Biochemist: The target is a bacterial FMN reductase: MTAPLNIVAVSGGAYRPSRTLVLAEAILAGLAERVLATFRFVELSEIARPLGGALSRDELPEAVEEQLRAIENADLLVVASPVYRGSYPGLLKHLFDLVGMEALVDTPVLLAATGGSPLHALVIDHQLRPLFSFFQAITLPIGVYATEGDFSDYRVASEALKARIRLAVERAVPLLGVPELRKIA

The starting minibinder is: SSEAAKEKNDALIELRKQRRRLMRRIYRAVKEYKASGGDPEIKARIEALFEELEKTEAAILAVEAL

Predicted structure:
């Protein structure tokens, strides 16, 4: 009997509709074509108020605490963040301030971001990656950055973005240890 | 919220870390096995790693059932 992999996407947008959520959805759809896993979204827009109102983890309602447990039990974590004021949102930082400090050691993390300008593409390497380096997570060197022009009607429309998503998915799969390899022995 | 839920979560985190390490070790060993043309020592190592993986996955399922 095998236990399925847990793949968790965190979408950092505080509001809907969200191109950041669309990007996370597209990444997970690509992963679903390659691996057998349970897929889960943690949307900041759905937990923003109780999360923002909590100074410590024990103040969280159970529904929000459950989202932190999902993150902590991910076999692959996808973190998709909008660019707010040149960085990731403060609420995203607050979420990760409440995640167990040792929970993400050696966790594979695929970083993604959406911004209004190509000039913010380095937000992944300069803002997001250092956060996950604190956790000693295994962040993939490739990240996925998208601008508004990559979407149409809240769907991925750009062939360049689709190709980047496929490449990121290809690079993530070896970190999960593809299930068919279990049969070689 | 409960202490039992926290203990369960902590146990799952550790077991999943262990499984990921085993899966990566197996992935690398399989590449080595193929490159060697089927070295039986490497195959035995892969089999031992799969046995450890199966124990770890059984433990994950058991803890999840609590």

Structural biologist: All the structures and outcomes here are computational predictions of the interface, not measurements.

Biochemist: How would changing the binder's arginine 19 to tyrosine affect the interaction?

Structural biologist: It is predicted to weaken it. Arg19, in helix 1, forms a salt bridge with target Asp75 and a hydrogen bond to the Ala3 backbone. Tyrosine loses both and only grazes target Leu5, so the positive charge probably matters. The starting sequence remains the working design.

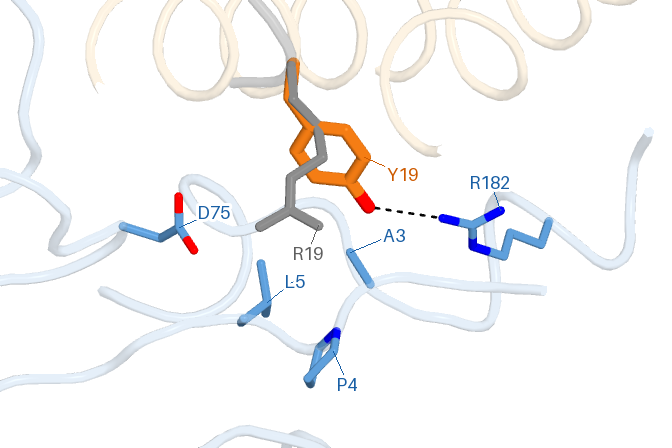
Arginine 19 (gray) to tyrosine (orange), with target residues including Ala3, Leu5 and Asp75 in blue. Only one of the repeated predictions is pictured each time, with dashes for its possible hydrogen bonds; the text goes by what most predictions agree on, which may be fewer bonds.

Biochemist: Does asparagine 9 to histidine, with phenylalanine 50 to leucine, hurt or help?

Structural biologist: Neither, by prediction, so neither replacement is kept. In helix 1, His9 retains target Arg69 and Glu72 but drops a hydrogen bond to Asn73. In helix 2, Leu50 gives up packing against target Leu181, Arg182 and Ala185, apparently at little cost.

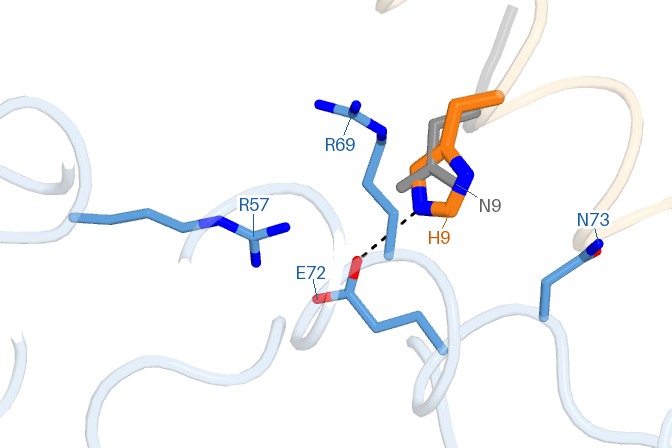
Asparagine 9 to histidine, with target Arg69, Glu72 and Asn73.

Biochemist: True or false: arginine 19 to glutamine plus arginine 21 to lysine would outperform the working design.

Structural biologist: False, it is expected to underperform badly. These helix 1 arginines pair with target Asp75 and Asp106, and the mutant cannot be placed reliably. Disturbing those salt bridges may be why, though neither replacement can be singled out.

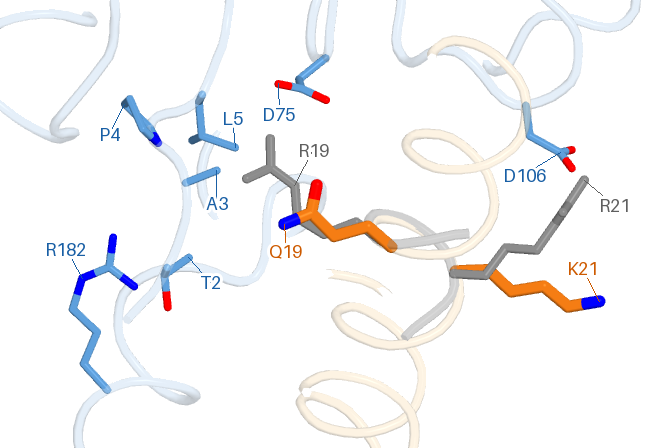
Arginine 19 to glutamine and arginine 21 to lysine, with target Asp75 and Asp106.

Biochemist: What would asparagine 9 to histidine with tyrosine 27 to arginine do?

Structural biologist: It would strengthen predicted binding, and both replacements enter the working design. Tyr27, in helix 1, rests against target Pro174 and Leu181. Arginine instead hydrogen-bonds to the backbone of Pro174 and Gly177 and lies against Leu175, plausibly suiting that loop's carbonyls. His9 again keeps target Arg69 and Glu72, and its share of the gain is unknown.

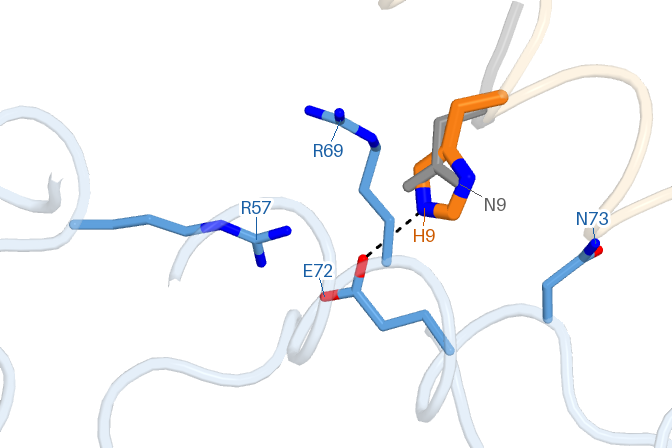
Asparagine 9 to histidine, beside target Arg69, Glu72 and Asn73.

Biochemist: Say whether tyrosine 33 to glycine with glutamate 57 to valine hurts or helps.

Structural biologist: It hurts predicted binding greatly. Gly33, in helix 1, loses the ring's packing against target Ile184, while Val57, in helix 2, leaves target Thr2 and only brushes Val178. Either loss could matter, and glycine may also loosen the helix.

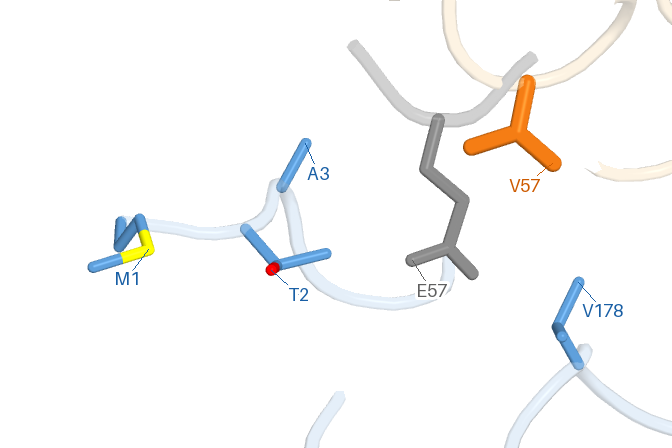
Glutamate 57 to valine, with target Thr2 and Val178.

Biochemist: True or false: arginine 16 to tyrosine would beat the working design.

Structural biologist: False, it is predicted to do worse. From helix 1, Arg16 forms a salt bridge with target Asp75 and hydrogen bonds to Asn73 and the Pro4 backbone. Tyrosine merely leans on Asn73, again suggesting that this patch favors positive charge.

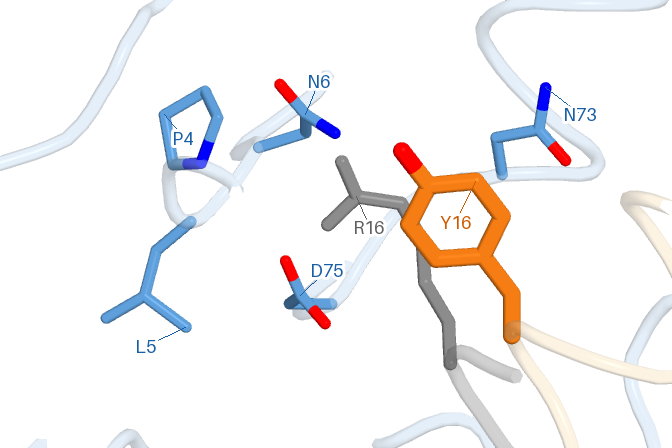
Arginine 16 to tyrosine, with target Pro4, Asn73 and Asp75.

Biochemist: How would methionine 23 to tryptophan change the interaction?

Structural biologist: It is expected to strengthen it, and Trp23 joins the working design. Methionine at this helix 1 position touches target Gly177 and Val178. Tryptophan keeps both and adds Leu5 and Leu176, so its broad ring probably covers this nonpolar patch more fully.

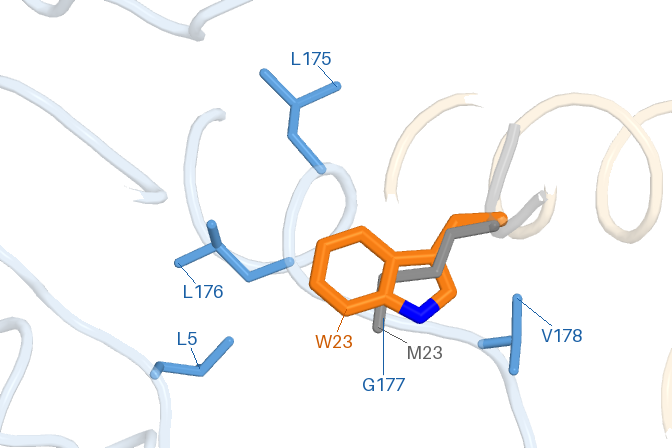
Methionine 23 to tryptophan, with target Leu5, Leu176, Gly177 and Val178.

Biochemist: Does arginine 16 to asparagine, with leucine 53 to tyrosine, hurt or help?

Structural biologist: It hurts modelled binding severely. The short, neutral Asn16 hardly reaches target Asn73 and Asp75, and binder Arg20 also loses its Asp75 salt bridge. In helix 2, Tyr53 trades a faint contact with target Val178 for packing against Arg182. Lost charge pairing is a plausible cause, but the replacements are not separated.

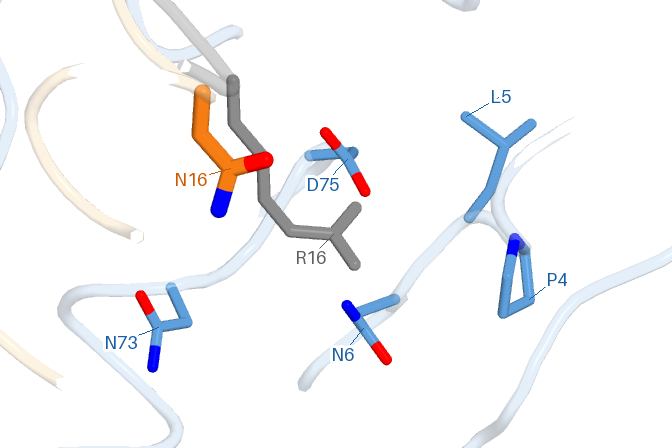
Arginine 16 to asparagine, with target Asn73 and Asp75.

Biochemist: True or false: the tyrosine 33 to leucine mutant would outperform the working design.

Structural biologist: False, it is computed to fall far behind. Leucine scarcely reaches target Ile184, and binder Phe50 loses its contacts with target Val178 and Ile184. The ring's reach seems important, which also fits the glycine mutant.

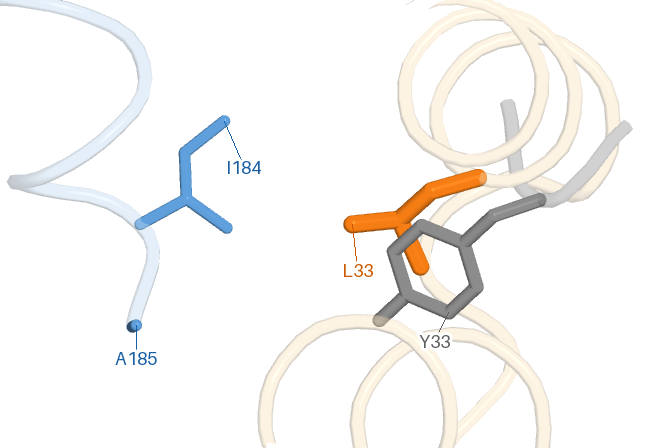
Tyrosine 33 to leucine, with target Ile184 and Ala185.

Biochemist: What would leucine 61 to tyrosine do?

Structural biologist: It would sharply weaken predicted binding. Leu61, in helix 2, sits against target Met1 and Ala3, whereas tyrosine moves to Pro4. Farther off, binder Trp23 and Ile26 lose target Val178, so the bulkier ring may shift how the binder sits.

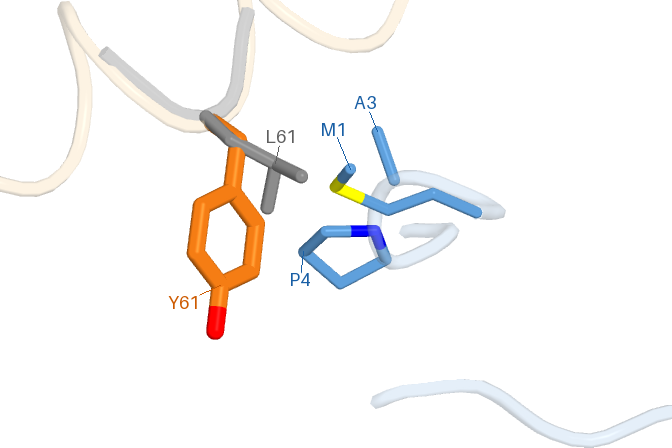
Leucine 61 to tyrosine, with target Met1, Ala3 and Pro4.

Biochemist: Say whether isoleucine 13 to lysine with leucine 53 to valine hurts or helps.

Structural biologist: It hurts greatly in the prediction, leaving no dependable bound arrangement. Ile13, in helix 1, nestles against target Glu72 and Ala103, while Leu53 only skims target Val178. Lysine might spoil that packing, or valine might destabilize helix 2.

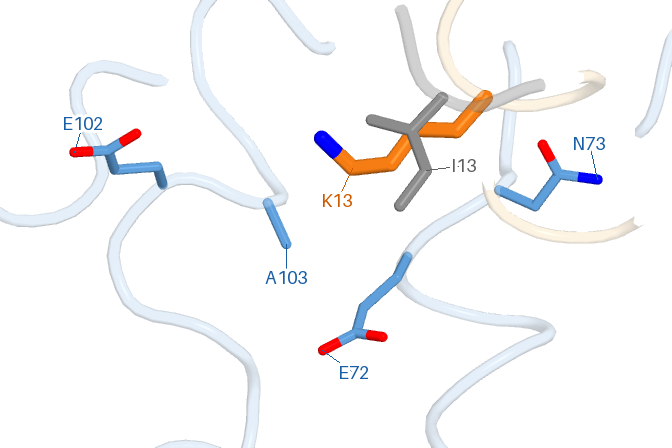
Isoleucine 13 to lysine, with target Glu72 and Ala103.

Biochemist: True or false: arginine 20 to glutamate would beat the working design.

Structural biologist: False, it is predicted to do far worse, and its placement is uncertain. Arg20, in helix 1, pairs with target Asp75, hydrogen-bonds to Thr107 and the Asp106 backbone, and touches Pro108. Those aspartates would probably repel glutamate.

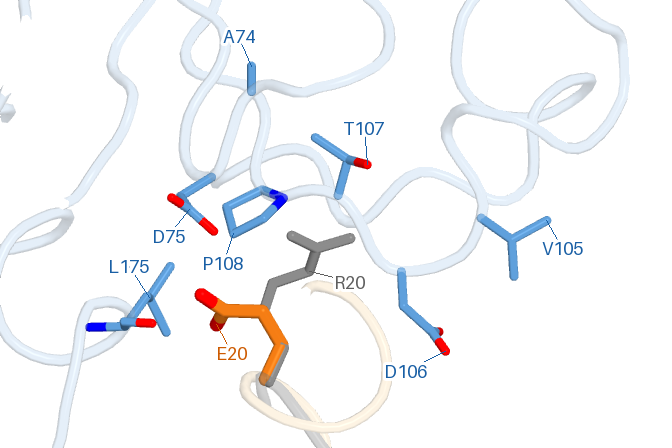
Arginine 20 to glutamate, overlaid on the earlier design's pose, with target Asp75, Asp106, Thr107 and Pro108.

Biochemist: How would histidine 9 to glutamine with leucine 61 to valine change the interaction?

Structural biologist: It is expected to weaken it greatly. Gln9 keeps target Arg69 and Glu72 and adds hydrogen bonds to Asn73 and the Arg69 backbone. The shorter Val61 keeps target Ala3 but loses Met1. That loss echoes the tyrosine mutant at this position, although valine's effect is not isolated.

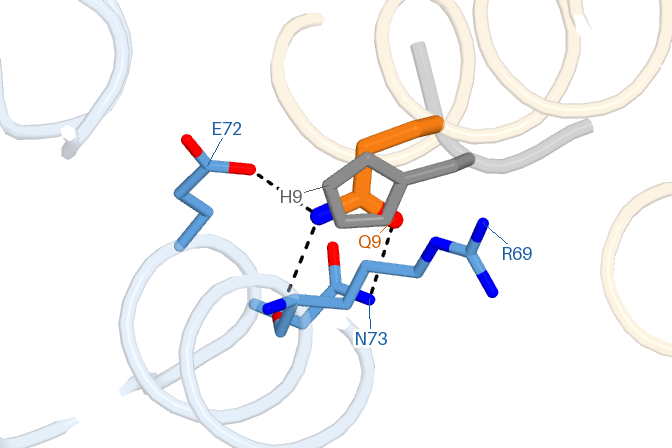
Histidine 9 to glutamine, with target Arg69, Glu72 and Asn73.

Biochemist: Does phenylalanine 50 to valine hurt or help?

Structural biologist: Neither, as predicted binding is about the same, so Phe50 stays. Valine keeps target Leu181 and loses Val178 and Ile184, suggesting that the ring is dispensable.

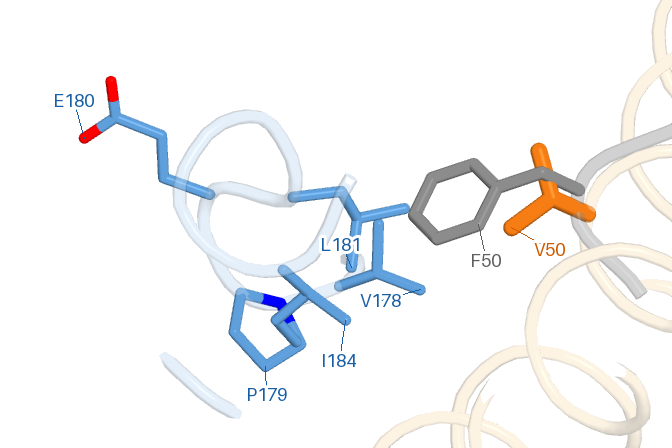
Phenylalanine 50 to valine, with target Val178, Leu181 and Ile184.

Biochemist: True or false: lysine 17 to arginine with phenylalanine 50 to proline would outperform the working design.

Structural biologist: True, it is predicted to, and both replacements are kept. In helix 1, Lys17 hydrogen-bonds to the backbone of target Glu102. Arginine also bonds to the backbone of Ala103 and Val105 and packs against Val105, while Pro50 retains only target Leu181. Arginine's extra hydrogen-bond donors could explain the gain, but proline may contribute.

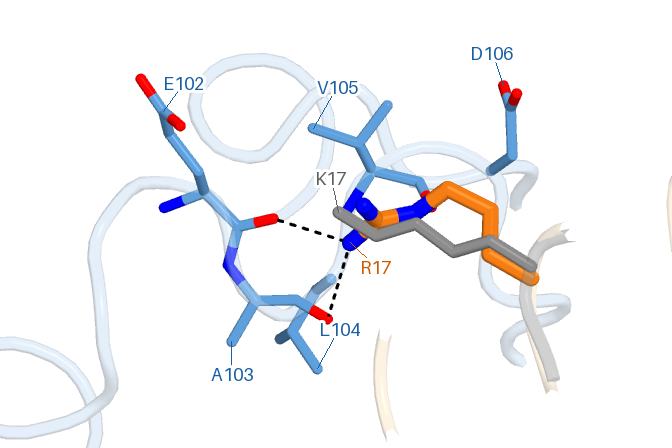
Lysine 17 to arginine, with target Glu102, Ala103 and Val105.

Biochemist: Which design comes out best overall?

Structural biologist: That one, which carries His9, Arg17, Trp23, Arg27 and Pro50. It is predicted to bind far better than the start, with a confidently modelled interface: SSEAAKEKHDALIELRRQRRRLWRRIRRAVKEYKASGGDPEIKARIEALPEELEKTEAAILAVEAL

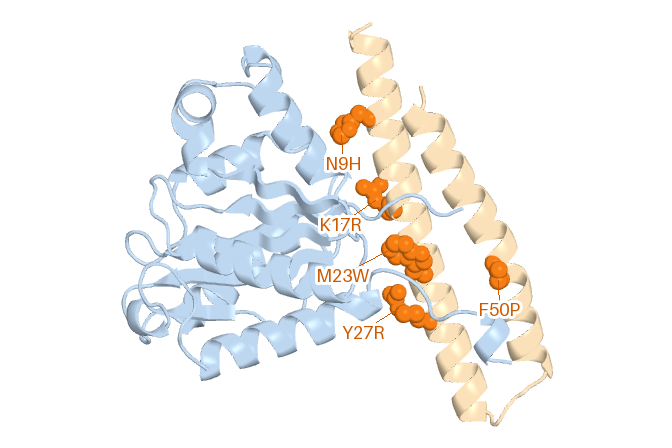
The final complex, with the target pale blue, the binder pale orange and the side chains that differ from the start as orange spheres.

Biochemist: What does this target want from a binder?

Structural biologist: The predictions favor an arginine-rich helix 1. Binder Arg16, Arg19 and Arg20 surround target Asp75, and binder Arg21 and Arg24 pair with target Asp106. Arginines at 17 and 27 bond to the target's loop backbones, though each arrives alongside another replacement.

They also favor well-fitted packing: tryptophan at 23 against target Leu5 and Leu176 through Val178, tyrosine at 33 against Ile184, and leucine at 61 against Met1 and Ala3. Position 50 appears to tolerate smaller side chains. They disfavor losing the positive charge at 16 or 19, reversing it at 20, shrinking 33 or placing tyrosine at 61.